The target is a MerR family transcriptional regulator from Burkholderiales.

Target sequence: MLLKIGELAQRTGMTVRTLHHYDKLGLLTPSVRSEAGYRLYNRHDIARLHRIQALRRLDLSLQEIAELIQGDTADLRSVISQQILSLEEQIKQSQELRERLLELDEQLHQNDDLNMDYWLSTLEMMSLRSKYFSPEEIALWRQHKDVHSGKMEMAMQPIVAQIRAYMDAKMAPSEPQVLVQVQKWLENVHQSVPNPALLKKFADMHRDEPSIQAMSGVDNAMMDYINIAAIEIRYQIYRRYLSEDECQYFRPSFMRNMDHWTALFIDLKKFIDAGIAATDPIALKRIQDWRTMFLDAWGNRVETVQKIRQIHEKEPRLTIGGGLSQEVLDYAVTGIRFMEAQQHASAPSSVPDQVNRANKPTKPAKSIRKKSTKT

Starting minibinder: SKMTFEELDELVDQMKDLFDRLQKLQDKMRKNGGATPSERREFRRLWRRFLEKFVEYVVNSDFLPFREILKYF

Predicted starting complex, target first:
């Protein structure tokens, strides 16, 4: 079956001009010419035109179609997959914009246009956003919230209100009731923050900005109260297993190393994100700092450190908080085990550094970091 | 598309200026025991400009997500 260009156009619902254009681009060239030179399209040409029409319905350019038609079916699947991913991204961006507009509409409806206190607060928050955070940092936090939104616990307001009531009643931060609420506060902060660098930046802003403190209900006096309670949570857990003499260095070591723990978690998270193995010399140097600070908390006493491993297996609260994540903890543990294995491989039973085996429960440093909501 | 931090800061400065003018006009209208038709028109004009800039800021920034993050603390 051979069709002239006018017959092909009529059968396919196309214009002769469009078919000429396809021929000129090399997209659809007639396989046959008559003796008079007329374009004649065979069954293969008609099938090719149907493929072009199908791809046009997917909003591909004629240039993109020309490239695909010269390729095989695997090339077509690749382009369709890329187009689906592009559409999925556009849908996500459009949904985010719609959500932003709906939030704005609700805020304008709930807060009358004459509510000056609302808009003053809003303007202050706009200034703080640009002063402290990049768009990339906010995007990371939003992405974290989207992944964990079904896992985030209660609103912070009831927890903060109860802690305020305890402070107003002059209750010591060490009281069991206080420790329960502070533990909840610490767990919510831990779950809501994507990485230790952003936790530190938010903590610095909160410390320095009275408007943020007023909004959260957590002033610097309450932060001091919470920090003391955070130390006491860990200390009281350890004291159930250890003597006062065994724990005597814990509080002063925690206070001394608080900023150093934060910096260490930030560095290890950066190494992880950069794809640096826990066994890399750069990572091992920082993991040695972890091990040193951990031993400092226990007076460099190997027997006490051995007991800490068993305690941490029983007490998961010791491994939560302060910007420490399971990812960072696992990374540090991997590096410590690697260093221990190297020492056993090179100097089997007489290795002087028994500290590496004592550090096998490196999860103790995680529980120390749980109190690192300090400064 | 997204705006630069400098462009967003300029929007905030413009909004602060409009807000100061709105506040002064509102205070004047209260002192006088009510608004003249001219004062009411000027207030609505300034308010509309303020809201237009707020919408522009919100659409071109991460402000609403940031505000929601603040509520966690």
């Amino acid at each position: 079956m051979l069709l002239k260009i006018g017959e092909l156009a009529q059968r396919t619902g196309m214009t002769v001009r469009t078919l000429h254009h396809y021929d000129k681009l090399g997209l659809l060239t007639p396989s046959v010419r008559s003796e008079a030179g007329y374009r004649l399209y065979n069954r293969h040409d008609i099938a090719r035109l149907h493929r072009i029409q199908a791809l046009r319905r997917l909003d591909l350019s004629l240039q993109e179609i020309a490239e695909l038609i010269q390729g095989d079916t695997a090339d077509l699947r690749s382009v369709i997959s890329q187009q689906i991913l592009s559409l999925e991204e556009q849908i996500k961006q459009s949904q985010e914009l719609r959500e932003r507009l709906l939030e704005l509409d609700e805020q304008l409806h709930q807060n009358d246009d004459l509510n000056m206190d609302y808009w003053l607060s809003t303007l202050e928050m706009m200034s703080l956003r640009s002063k402290y955070f990049s768009p990339e940092e906010i995007a990371l936090w939003r992405q974290h919230k989207d992944v964990h939104s079904g896992k985030m616990e209660m609103a912070m307001q009831p927890i903060v209100a109860q802690i305020r009531a305890y402070m107003d009643a002059k209750m010591a931060p060490s009281e069991p009731q206080v420790l329960v609420q502070v533990q909840k506060w610490l767990e919510n902060v831990h779950q809501s923050v994507p990485n230790p660098a952003l936790l530190k930046k938010f903590a610095d802003m909160h410390r320095d900005e009275p408007s943020i403190q007023a909004m959260s209900g957590v002033d610097n006096a309450m932060m001091d109260y919470i920090n003391i309670a955070a130390i006491e949570i860990r200390y009281q857990i350890y004291r159930r297993y250890l003597s006062e003499d065994e724990c005597q260095y814990f509080r002063p070591s925690f206070m001394r190393n608080m900023d150093h723990w934060t910096a260490l978690f930030i560095d290890l998270k950066k190494f992880i994100d950069a794809g640096i193995a826990a066994t890399d010399p750069i990572a091992l140097k920082r993991i040695q700092d972890w091990r040193t600070m951990f031993l400092d908390a226990w007076g460099n006493r190997v027997e006490t450190v051995q007991k800490i491993r068993q305690i941490h297996e029983k007490e998961p609260r010791l491994t939560i908080g302060g910007g420490l994540s399971q990812e960072v903890l696992d990374y540090a543990v991997t590096g410590i085990r690697f260093m221990e294995a190297q020492q056993h491989a090179s100097a089997p039973s007489s290795v002087p550094d028994q500290v590496n085996r004592a550090n096998k429960p490196t999860k103790p440093a995680k529980s120390i970091r749980k109190k690192s909501t300090k400064t | 598309s997204k705006m630069t931090f400098e462009e967003l800061d300029e929007l905030v400065d413009q909004m602060k200026d409009l807000f100061d003018r709105l506040q002064k006009l509102q205070d004047k209208m209260r002192k006088n025991g009510g608004a003249t038709p001219s004062e009411r028109r000027e207030f609505r004009r300034l308010w509309r400009r303020f809201l237009e800039k707020f919408v522009e800021y919100v659409v071109n920034s991460d402000f609403l997500p940031f505000r929601e993050i603040l509520k966690y603390f």

All structures here are modeled, so every effect on binding is a prediction, not a measurement.

## Trial 1

What does L51->I + Y57->K + D62->I do to the starting binder?

Predicted binding is greatly reduced, with no reliable pose to inspect. Originally, the binder's L51 and Y57 (helix 2) rest on target W119 and M126, while Y57 and D62 (helix 3) hold target R129 by a hydrogen bond and a salt bridge. Adding a positive charge and removing a negative one near that arginine is plausibly costly.

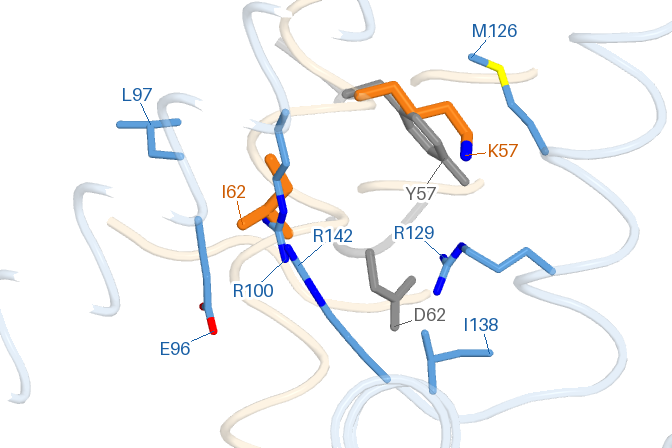
D62->I and Y57->K laid onto the earlier pose near target M126, R129 and I138, with old side chains gray, new ones orange and target residues blue. Throughout, dashed lines are the polar contacts of just the one model drawn; the text counts only contacts that most of the models share.

## Trial 2

How does V58->A + Y72->F fare?

Predicted binding is essentially unchanged, so the start remains the running best. Binder position 58, in helix 2, contributes little with either side chain. In helix 3, F72 keeps the tyrosine's contacts with target K145 and M152 and adds S192, suggesting that the hydroxyl is dispensable.

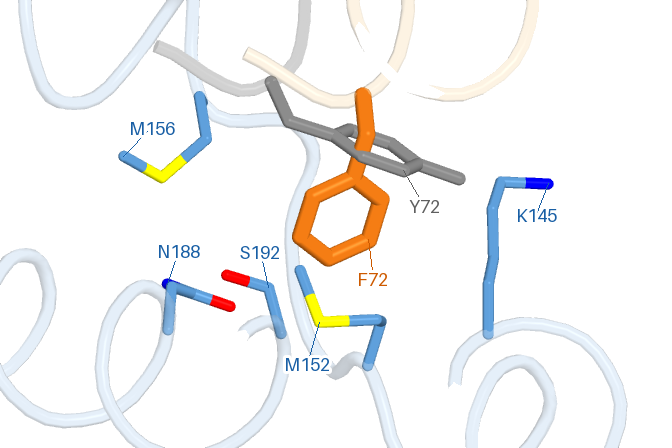
Y72->F beside target K145, M152 and S192.

## Trial 3

What follows from F43->W + L64->N + F73->L?

The variant comes out behind in the prediction, and its pose shifts. The binder's terminal F73 normally lies against target W141, V189, V193 and F202, whereas leucine only grazes Y118. Leaving that hydrophobic patch probably outweighs the contact that binder W43 gains with target M116. Position 64 makes no lasting contact either way.

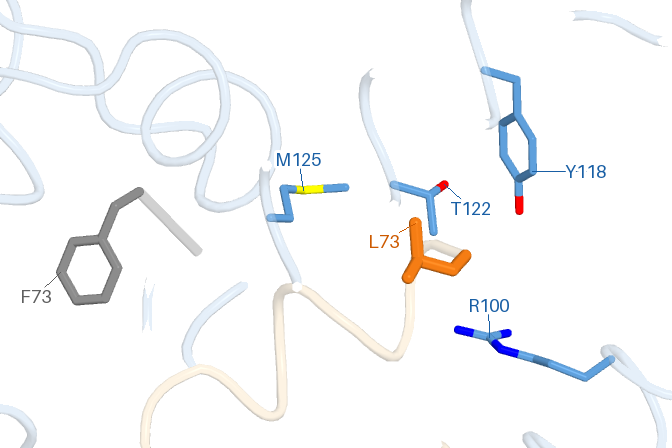
F73->L near target Y118, T122 and M125, with the old binder laid onto the new pose.

## Trial 4

Where does D62->P + R67->A + E68->A, all in helix 3, leave the binder?

It falls far behind in the prediction. Binder position 62 loses its salt bridge to target R129, and position 67 loses its hydrogen bond to Y118 and its packing on M125. Position 68 is marginal before and after. The pose moves, perhaps because both polar anchors disappear together.

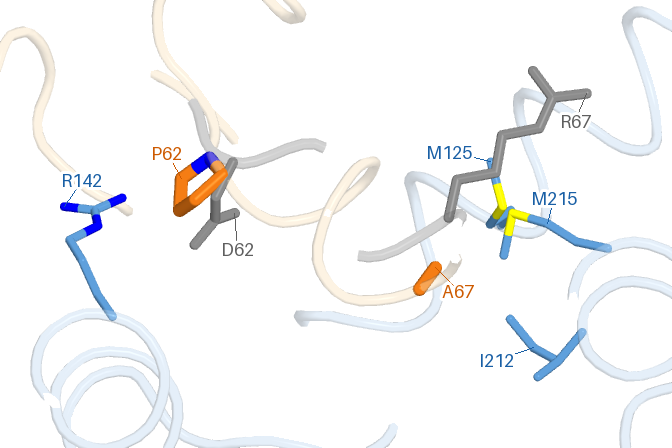
R67->A and D62->P near target M125 and R142, with the old binder laid onto the new pose.

## Trial 5

What is the effect of K16->V + S61->Q?

Predicted binding is sharply reduced. The binder's K16, in helix 1, lies along target L123 and hydrogen-bonds to S127; short, nonpolar valine hardly reaches the first and cannot bond to the second. In the loop before helix 3, the new Q61 brushes target R129, and binder D62 switches from R129 to R142. Either mutation could be responsible.

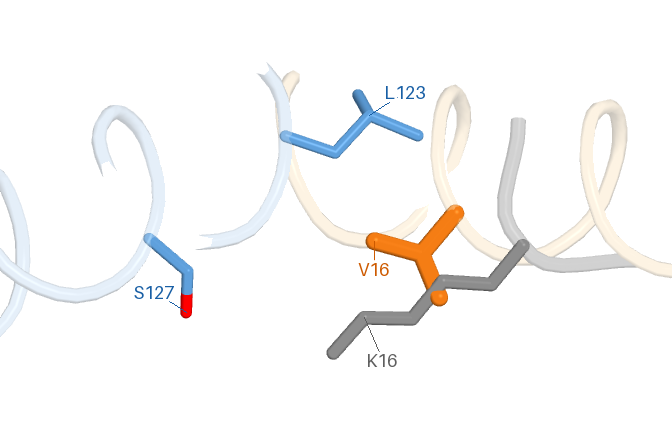
K16->V beside target L123 and S127.

## Trial 6

What happens with D62->F + F63->W at the start of helix 3?

Predicted binding is reduced. Binder W63 covers the same target residues as the phenylalanine: T122, M125 and M126. F62 packs against target P135 and I138 but cannot pair with R129, which makes the missing charge the likelier cause.

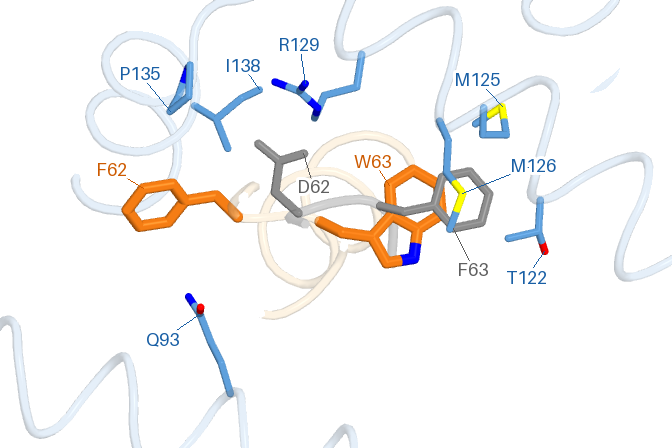
F63->W and D62->F among target T122, M125, M126, R129, P135 and I138.

## Trial 7

How does F63->M + Y72->E compare with the running best?

It comes out behind in the prediction, even though binder E72 forms a salt bridge with target K145 and a hydrogen bond with S192. Position 72 gives up target M152, position 63 gives up T122, and the binder's D62 parts from R129. The new polar bonds apparently cannot make up for these losses, which include two aromatic rings.

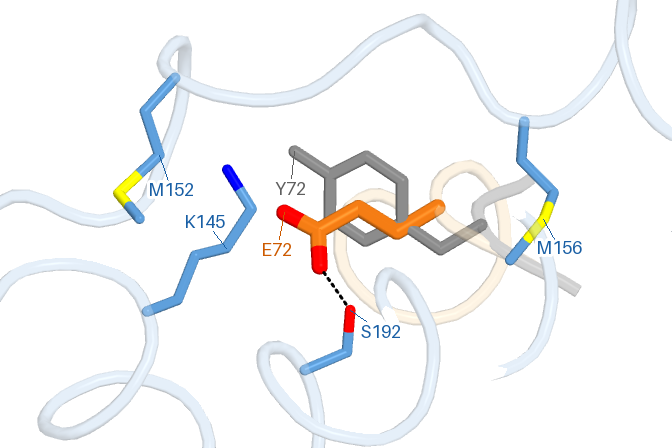
Y72->E beside target K145, M152 and S192.

## Trial 8

What comes of F19->N + D62->L?

Predicted binding is heavily reduced, and the model finds no dependable pose. The binder's F19, in helix 1, ordinarily nestles among target M116, W119, L120 and L123, a greasy surface poorly suited to a small polar asparagine. Leucine at 62 also removes the charge facing target R129, so the two effects cannot be separated.

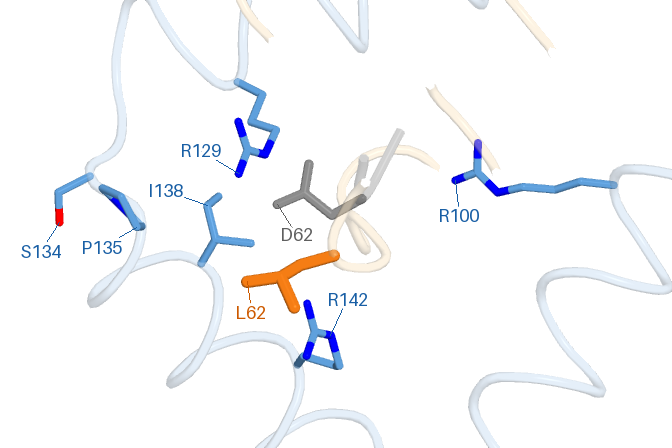
D62->L near target R129, I138 and R142.

## Trial 9

What does the prediction make of F63->M + I69->V?

The pair comes out behind. Binder M63 leaves target T122, M125 and M126 for R129 and I138, both of which binder D62 loses. Further along helix 3, the shorter V69 no longer holds target W141. Both variants carrying M63 have fallen back, hinting that a ring sits more securely here than a flexible chain.

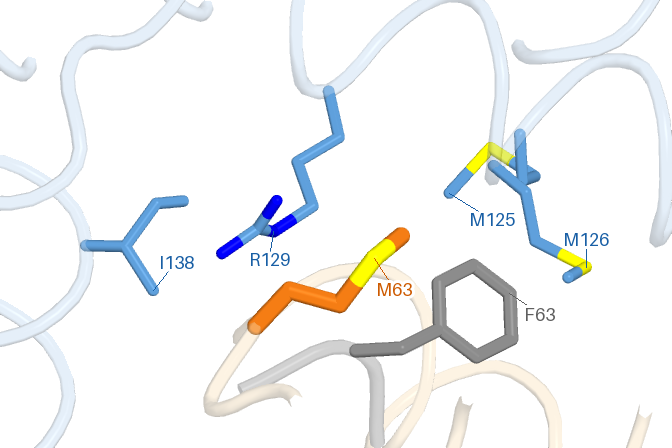
F63->M near target M125, M126, R129 and I138, with the old binder laid onto the new pose.

## Trial 10

And what about F43->Y + L70->V?

Predicted binding is improved, and both mutations enter the running best. Binder Y43, in helix 2, touches target L114 as before. V70, in helix 3, keeps target M125, F202 and I212 but drops M215, while neighboring I69 gains F202. A smaller side chain may let the helix settle differently, but the contacts do not clearly explain the gain.

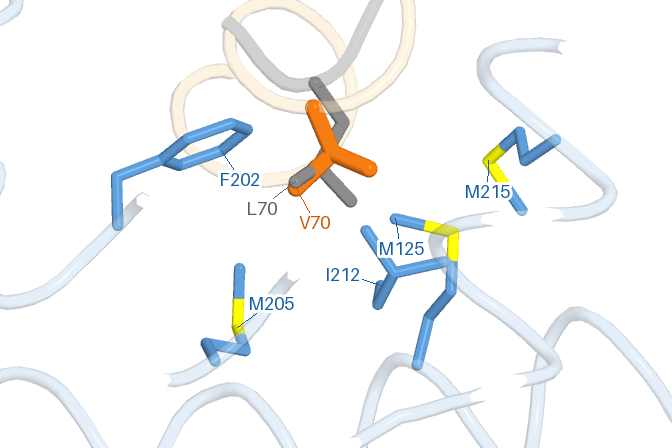
L70->V among target M125, F202, I212 and M215.

## Trial 11

How does the new running best respond to F63->W + K71->Q + Y72->F?

It comes out ahead in the prediction, and all three helix 3 mutations are carried forward. Binder W63 stays on target M125 and M126, Q71 on M215, and F72 on M156 and S192, though T122 and M152 drop away. Elsewhere, binder F5 gains target R129 and S130, and V55 gains L101.

Removing a charge and a hydroxyl may suit this methionine-rich surface, but no single mutation can be credited. The return of W63, this time with D62 intact, supports blaming F62 in trial 6.

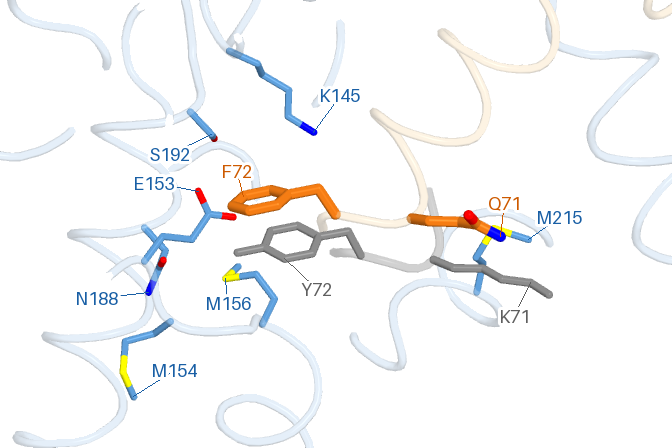
Y72->F and K71->Q near target M156, S192 and M215.

## Trial 12

What results from P65->F + I69->L?

Predicted binding is about the same, and neither mutation is kept. Binder F65 extends the proline's contact with target R142 to W141 and K145, while L69 keeps W141 and trades I138 for F202. Contacts lost by binder F5 and V55 may offset the added packing.

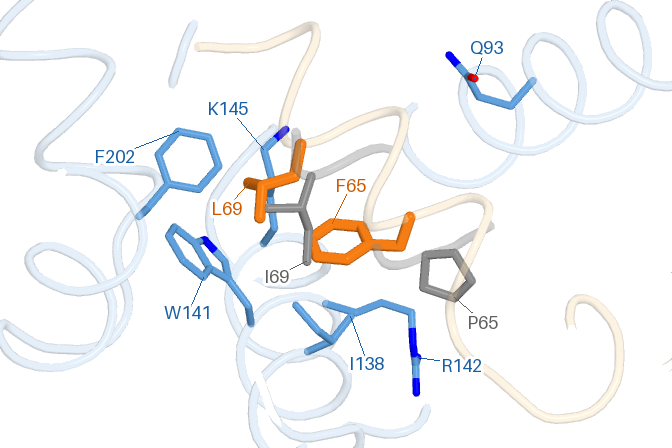
P65->F and I69->L near target I138, W141, R142, K145 and F202.

## Trial 13

How does L51->I + E68->R + I69->L turn out?

Predicted binding is reduced, and the running best stands. Binder E68 pairs with target R142 and K145; arginine instead turns to the acidic E96, E99 and E153. The pose shifts, breaking the salt bridges from binder D62 to target R129 and from binder R30 to target D113. I51 and L69 retain hydrophobic partners, and L69 was tolerated in trial 12, so the charge reversal is a reasonable but unproven suspect.

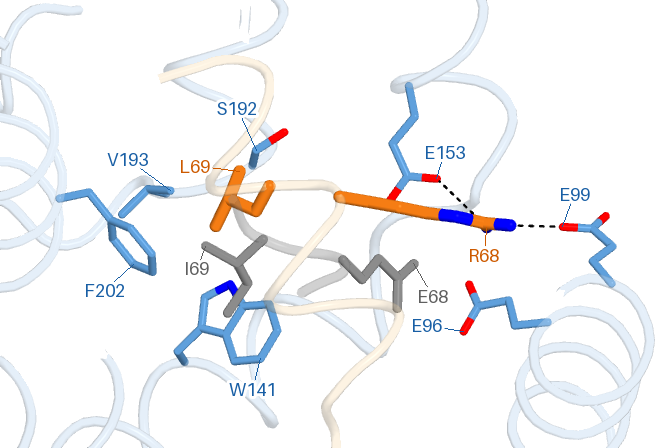
I69->L and E68->R near target E96, E99, W141, E153 and F202.

## The final design

The best design overall comes from trial 11 and carries F43->Y + F63->W + L70->V + K71->Q + Y72->F. Its predicted binding is greatly improved over the start, with a confidently modeled interface.

Final sequence: SKMTFEELDELVDQMKDLFDRLQKLQDKMRKNGGATPSERREYRRLWRRFLEKFVEYVVNSDWLPFREIVQFF

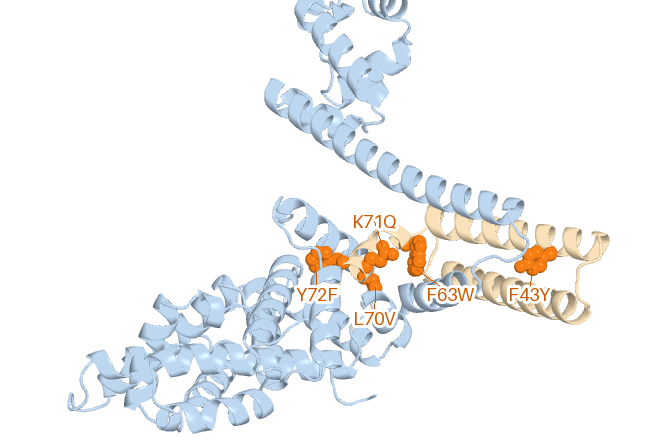
The whole final complex, with the target pale blue, the binder pale orange and side chains that differ from the start as orange spheres.

## What this target wants

The predictions favor broad hydrophobic cover of target W119, L123 and M126, supplied by binder M15, F19, W47, F50, L51 and F54. In helix 3 they favor an aromatic ring at 63 against target M125 and M126, isoleucine or leucine at 69 against W141, a compact hydrophobe at 70 and a ring at 72. Binder F73 then covers target W141, V189 and F202.

The favored polar contacts are binder D62 with target R129, K16 with S127, and E68 with R142 and K145. Every variant that replaces D62 falls behind in the prediction, as does every other variant seen to lose its bridge to R129.

The predictions disfavor a polar residue at binder position 19, short side chains at 16 and 67, a positive charge at 57 or 68, and trading away the rings at 63, 72 or 73. Because mutations always came in groups, each of these preferences remains an inference.